The target is methionine sulfoxide reductase B from Candidatus Bathyarchaeota.

Target sequence: MKEKKSEYKKLTKEEEEVIINKGTEPPFTGKYYLFWDKGTYICKRCKTPLYKSSSKFDSGTGWPSFSDEIPGRVNRSMDADGLRTEITCNNCGAHLGHVFTGEGPNKTDRHCVNSISIEFVPDSK

Starting nanobody, numbered sequentially along the chain: QVQLVESGGGLVQAEGSLRLSCLVSGDLLRLFTMGWYRQAPGKQREFVARIYRRGSLEYADSVRGRFTISKDNSKKTLYLQMGSLQPEDTAVYYCRLLSQLGYWGQGTQVTVSS

In silico complex, binder last:
Amino acid sequence: MKEKKSEYKKLTKEEEEVIINKGTEPPFTGKYYLFWDKGTYICKRCKTPLYKSSSKFDSGTGWPSFSDEIPGRVNRSMDADGLRTEITCNNCGAHLGHVFTGEGPNKTDRHCVNSISIEFVPDSK
Amino acid sequence: QVQLVESGGGLVQAEGSLRLSCLVSGDLLRLFTMGWYRQAPGKQREFVARIYRRGSLEYADSVRGRFTISKDNSKKTLYLQMGSLQPEDTAVYYCRLLSQLGYWGQGTQVTVSS
């Protein structure tokens, strides 16, 4: 069943450029790059949980980076450039960024995620 | 525009040494995590060494203790000092800036003869 467009959070023009049009936010500009609070990162558009803070690491790239996703929540596909692997939200297809095999800590993958594509939800008591 | 230019490859005898250099445009060397990868004929590119933005180092098991990654920000140059070279180290070596945009250098050939 298709969800109506109006069921997703309304996106700013900047958010549309990244989330819908698959742009990449500039490095070092996103609010989650050096953000280390404990909690869950959810899809900006549909609120699906995507990453836990426990998988977040300092990649030194200028984008927030995760070594693993919440199981089943992130899809991988060939980027239009034929070289990189795009990652998208499993529920709504929102563009998240790219994943690079073996570039994470202890040979884990590096999910290189646009801060614009995610929203942080702190852990509750 | 990002430019990564490798140099220092060549032919060397087994047990020999080489130092590879990668000239990095702009202030990118200081700002980004950098790495070396290599690709032997008919194989996929593989990780060799990484220097994180904050200075910690990581090596592939096959090169640990033989290779040393370093950088000199004033010269905008990333280095790979390779010692105790073996024929299986023969490959094109690539400089890599870790980013979402996937920047690579053009590669420099290292050939280790027995």

All structures and outcomes here come from a computational model, so they are plausible predictions that no experiment has checked.

The first variant, Gln100→Lys in the binder's CDR3, is expected to be a weaker binder. The glutamine lies against the target's Thr24, Trp63, Gly97, His98 and Cys112, and hydrogen-bonds to His98, Asn114 and the backbone of Arg84. With lysine, the model cannot place the nanobody reliably. An amide both donates and accepts hydrogen bonds, and a charged amine that only donates is probably a poor stand-in.

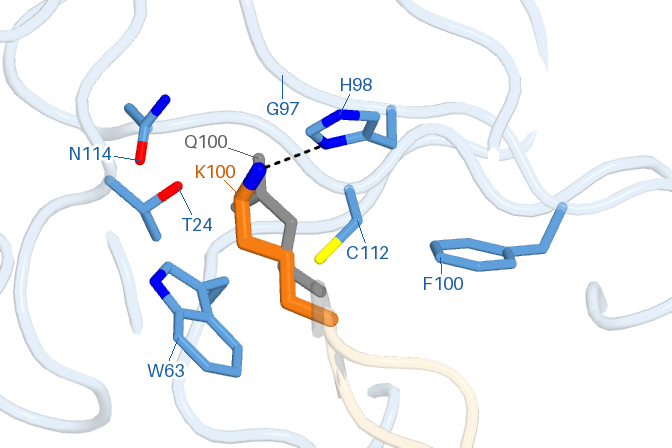
Gln100→Lys among target residues including Trp63, His98 and Asn114, with the old side chain gray, the new one orange and the target's residues blue. Each close-up shows one of several predicted models, with close polar atoms joined by dashes; the discussion ignores those that don't recur across predictions.

Arg54→His, in CDR2, leaves computed binding about the same. The arginine forms a salt bridge with the target's Asp58, which histidine only grazes, and the binder's Thr33 also loses a hydrogen bond to the backbone of target Gly60. The salt bridge seems to contribute little, but with nothing gained, the starting design remains the parent sequence.

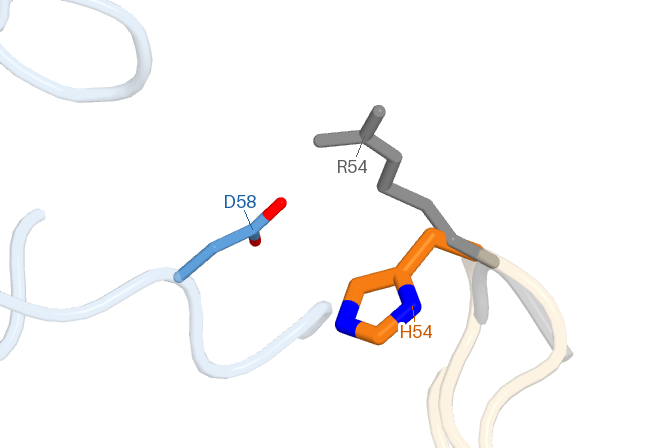
Arg54→His beside the target's Asp58.

Thr33→Ile, in CDR1, is disfavored by the calculation. The threonine hydrogen-bonds to the backbone of the target's Ser59 and Gly60, and its own backbone pairs with Gly60 too. Isoleucine keeps the branched shape but has no hydroxyl, which may be why its binding mode is uncertain.

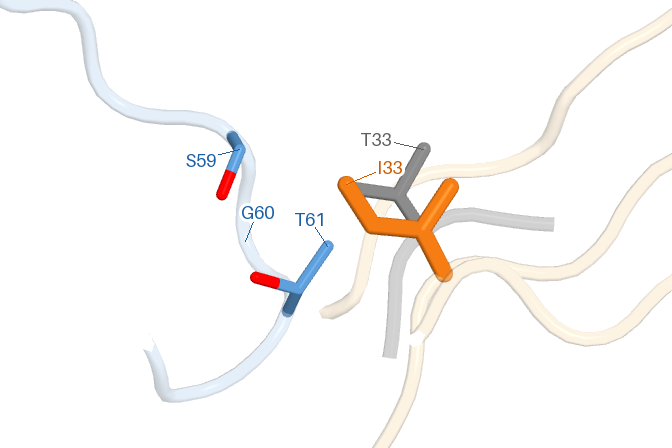
Thr33→Ile next to the target's Ser59, Gly60 and Thr61.

With Arg50→Tyr in CDR2, computed binding goes down. The arginine only brushes the target's Gly102 and Glu103, yet the tyrosine variant has no dependable docked position. Such light contact explains little, though a positive charge near Glu103 may help at a distance.

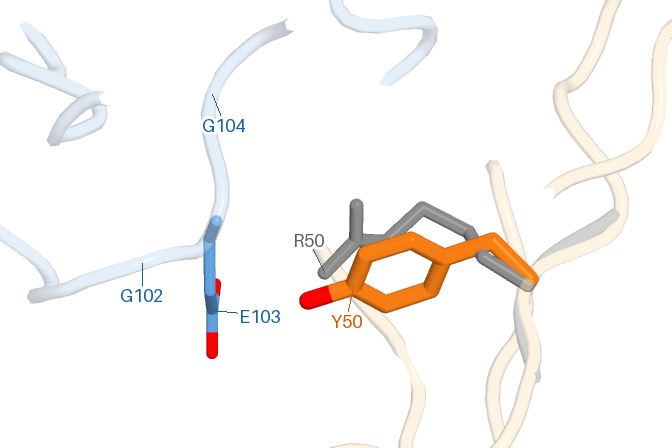
Arg50→Tyr, overlaid on the parent sequence's pose, near the target's Gly102, Glu103 and Gly104.

Thr33→Gln is a poorer predicted binder, and the model is unsure where it sits. Glutamine can form hydrogen bonds, but its polar group lies farther out than threonine's hydroxyl. Together with the isoleucine result, this suggests that the backbone of the target's Ser59 and Gly60 needs a partner that is both polar and short.

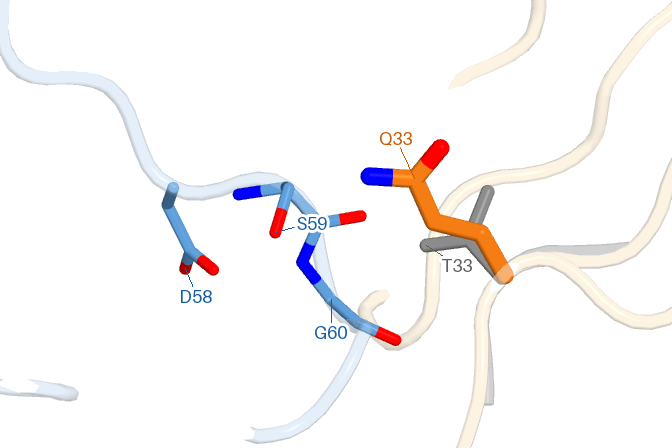
Thr33→Gln, overlaid on the parent sequence's pose, by the target's Asp58, Ser59 and Gly60.

The calculation disfavors Ser99→Met in CDR3. The serine rests against the target's Trp63 and makes a backbone hydrogen bond with Arg110. Methionine could in principle pack well on a tryptophan, but no trustworthy complex emerges, perhaps because there is too little room for it.

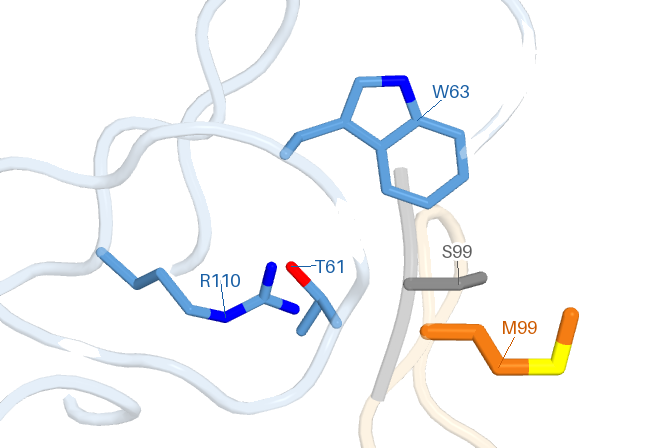
Ser99→Met with the target's Thr61, Trp63 and Arg110.

Arg54→Lys makes essentially no difference to computed binding and is not kept. Lysine retains the positive charge that paired with the target's Asp58, but the modelled arrangement is too uncertain to say whether a salt bridge survives. Since histidine is also tolerated, this binder position appears permissive.

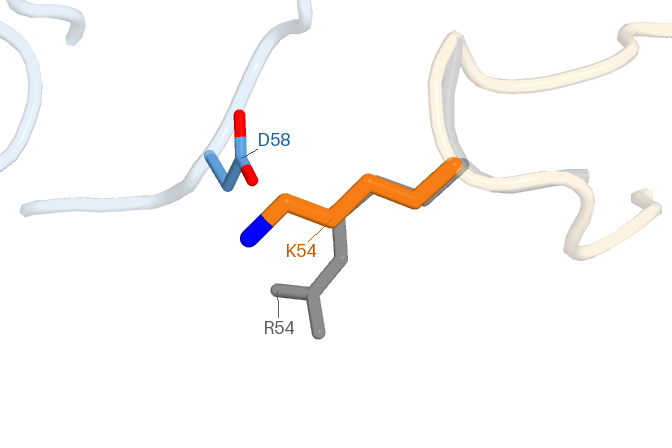
Arg54→Lys near the target's Asp58.

Gln100→Leu is expected to be a weaker binder. Leucine offers a nonpolar surface to the target's Trp63 and Cys112, but its side chain cannot hydrogen-bond to His98 or Asn114. The model finds no convincing placement, suggesting that packing alone does not satisfy this site.

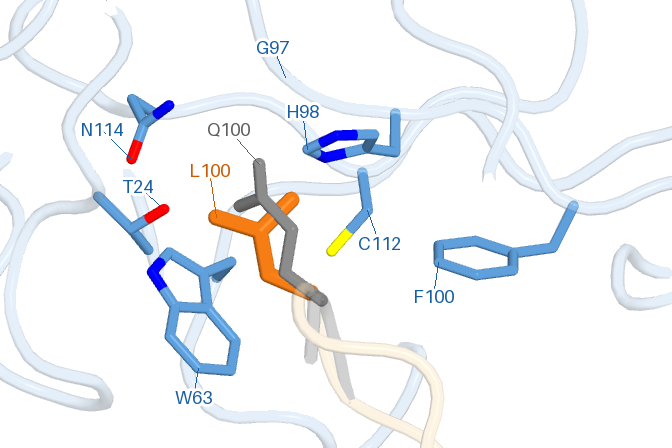
Gln100→Leu among target residues including Trp63, His98, Cys112 and Asn114.

Computed binding also goes down with Gln100→Thr, and the docking is again uncertain. Threonine is polar and neutral but probably too short to reach glutamine's partners, the target's His98 and Asn114. The three substitutions here point to a need for both the length and the amide of glutamine.

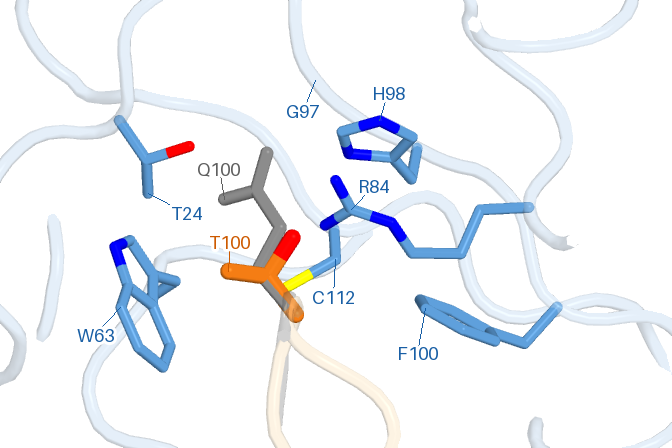
Gln100→Thr with target residues including Trp63, Arg84 and His98.

Arg53→Asn, in CDR2, is favored by the calculation. The arginine packs against the target's Gly60 and hydrogen-bonds to the target's Tyr33, while asparagine keeps only the Gly60 contact. Losing a hydrogen bond does not explain a gain, though a compact side chain may be cheaper to hold in place than a long, flexible one. This variant becomes the parent sequence.

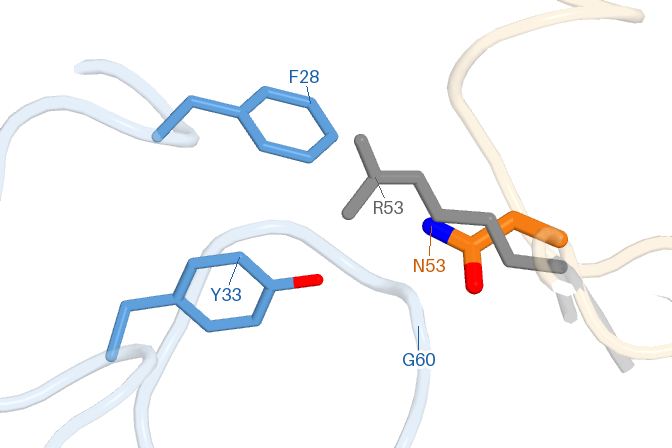
Arg53→Asn near the target's Phe28, Tyr33 and Gly60.

Asn53→Leu is a poorer predicted binder than that new parent sequence. Both side chains touch the target's Gly60, so the contacts do not distinguish them. As they are similar in size, asparagine's polarity may be what suits the spot, and it stays.

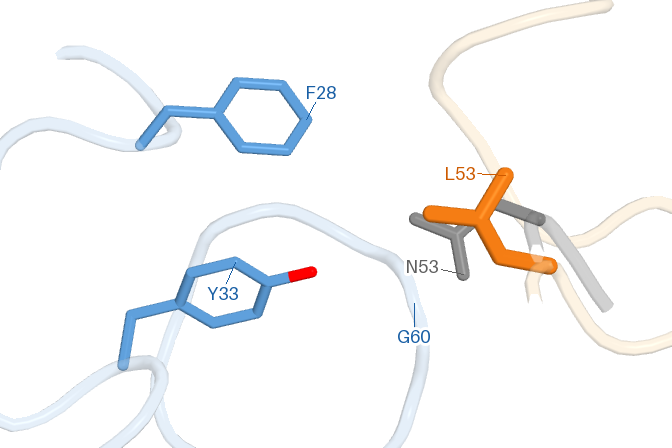
Asn53→Leu with the target's Phe28, Tyr33 and Gly60.

Leu101→Tyr, in CDR3, is expected to be a much stronger binder. The leucine packs against the target's Thr24 alone, whereas tyrosine keeps that contact and also reaches Trp63. Its broad aromatic ring likely covers more of the surface next to where the binder's Gln100 sits. Tyr101 joins Asn53 in the parent sequence.

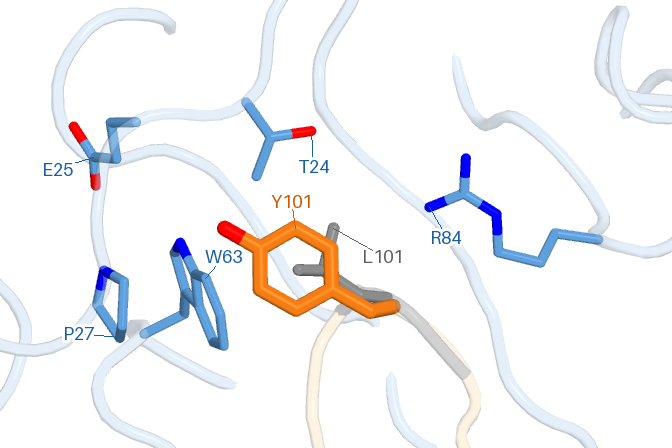
Leu101→Tyr among target residues including Thr24, Pro27 and Trp63.

With Asn53→Arg, which restores the original residue, computed binding goes down. Arginine now touches the target's Phe28 as well as Gly60, without its earlier hydrogen bond to the target's Tyr33. Extra contact is not automatically useful, and asparagine is preferred with either leucine or tyrosine at binder position 101.

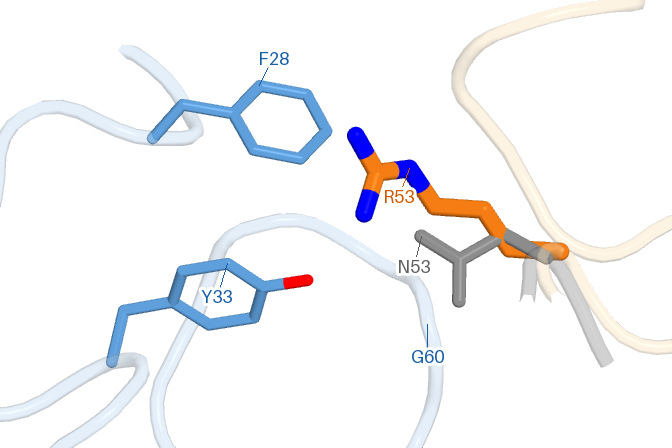
Asn53→Arg beside the target's Phe28, Tyr33 and Gly60.

Leu98→Tyr, in CDR3, is disfavored by the calculation. The leucine is in loose contact with the target's Thr61, Glu103 and Arg110, while tyrosine settles against Glu103. One possibility is that the ring crowds this carboxylate, which is the salt-bridge partner of the binder's Arg96.

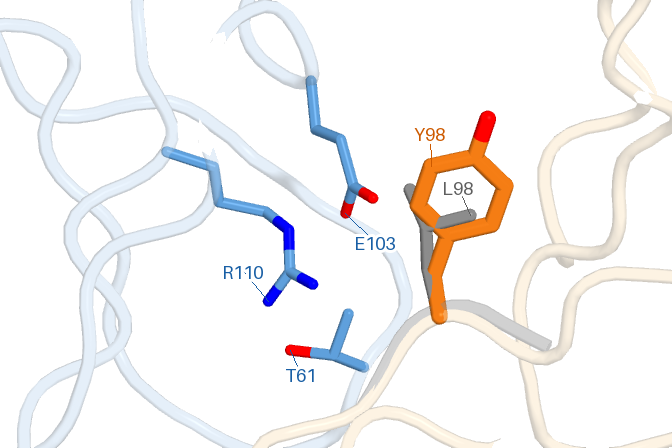
Leu98→Tyr near the target's Thr61, Glu103 and Arg110.

Phe32→Tyr, in CDR1, gives a poorer predicted binder. Phenylalanine nestles against the target's Pro27, Phe28 and Thr61, and tyrosine keeps the latter two but loses Pro27. The added hydroxyl probably shifts the ring on this largely nonpolar patch, with no new hydrogen bond to compensate.

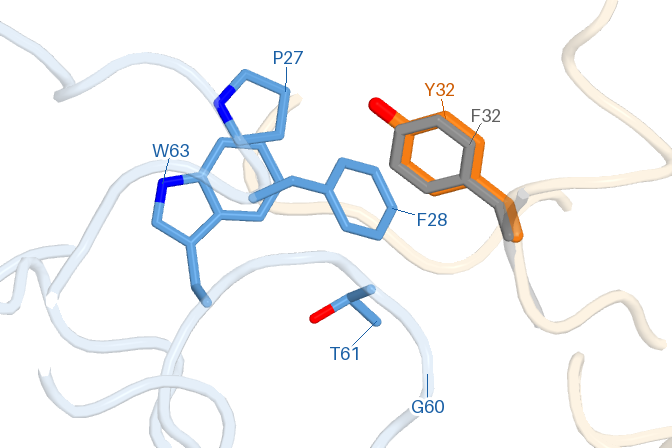
Phe32→Tyr with target residues including Pro27, Phe28 and Thr61.

Computed binding goes up with Gly102→Leu in the binder's CDR3. Glycine, having no side chain, scarcely meets the target's Phe100, while leucine packs against Leu83, Arg84 and Phe100. Elsewhere, the binder's framework Tyr37 regains a hydrogen bond to target Glu103 that the starting design had, and the binder's Ser99 loses its packing on Trp63. Covering a mostly hydrophobic patch is the likeliest source of the gain, and Leu102 enters the parent sequence.

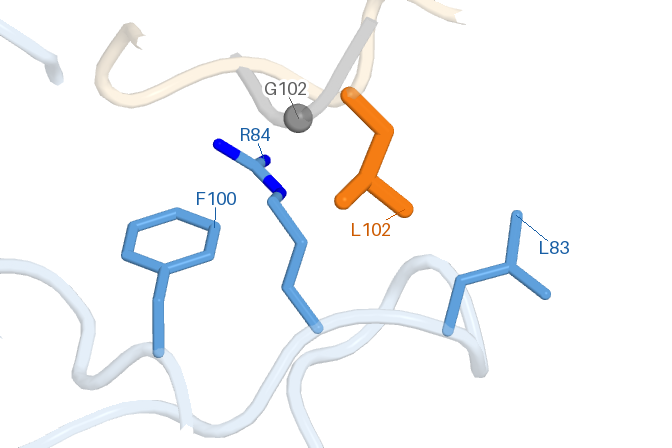
Gly102→Leu against the target's Leu83, Arg84 and Phe100.

Arg50→Leu is expected to be a far weaker binder. Where arginine skims the target's Gly102 and Glu103, leucine makes no persistent contact, and the hydrogen bond from the binder's Tyr37 to Glu103 disappears. Both leucine and tyrosine remove the positive charge, so Arg50 may support this acidic loop's interactions more than its slight contact implies.

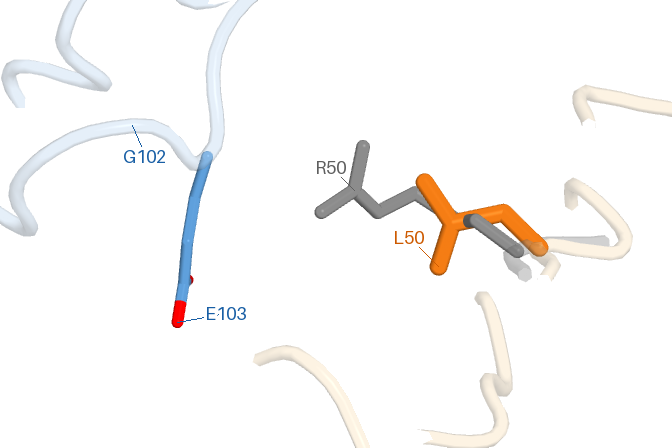
Arg50→Leu near the target's Gly102 and Glu103.

The best design overall carries Arg53→Asn, Leu101→Tyr and Gly102→Leu. It is a far better predicted binder than the starting nanobody, and its interface is modelled with confidence.

Its sequence is: QVQLVESGGGLVQAEGSLRLSCLVSGDLLRLFTMGWYRQAPGKQREFVARIYNRGSLEYADSVRGRFTISKDNSKKTLYLQMGSLQPEDTAVYYCRLLSQYLYWGQGTQVTVSS

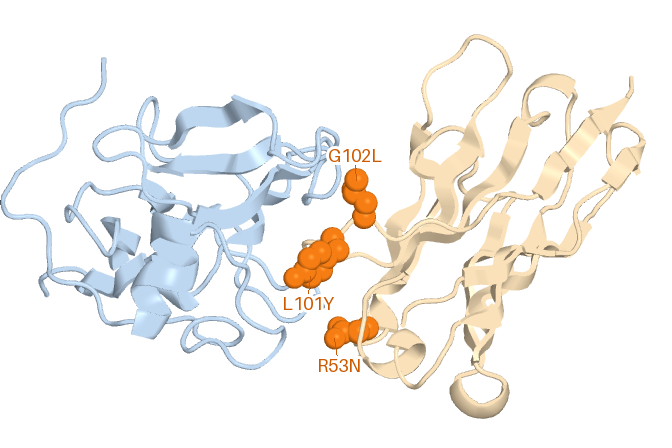
The whole final complex, with the target pale blue, the binder pale orange and the side chains that differ from the start as orange spheres.

Against this target, the predictions favor a CDR3 built around Gln100, whose amide can hydrogen-bond to the target's His98 and Asn114. Beside it, they favor a small residue at binder position 99, an aromatic ring at 101 to cover the target's Thr24 and Trp63, and a hydrophobic side chain at 102 for the target's Leu83, Arg84 and Phe100.

In CDR1, the preferred arrangement has Phe32 on the target's Pro27 and Phe28, with Leu31 alongside, and the short, polar Thr33 against the backbone of target Ser59 and Gly60. In CDR2, a compact polar residue does best at 53, while 54 tolerates change. Around the target's Glu103, the modelled interface uses the binder's Tyr37 and Arg96, neither of which was varied, and favors keeping Arg50 nearby.

The calculations argue against replacing the binder's Gln100 or Thr33, removing the charge at 50, adding bulk at 98 or 99, putting leucine or arginine at 53, or adding a hydroxyl to the ring at 32.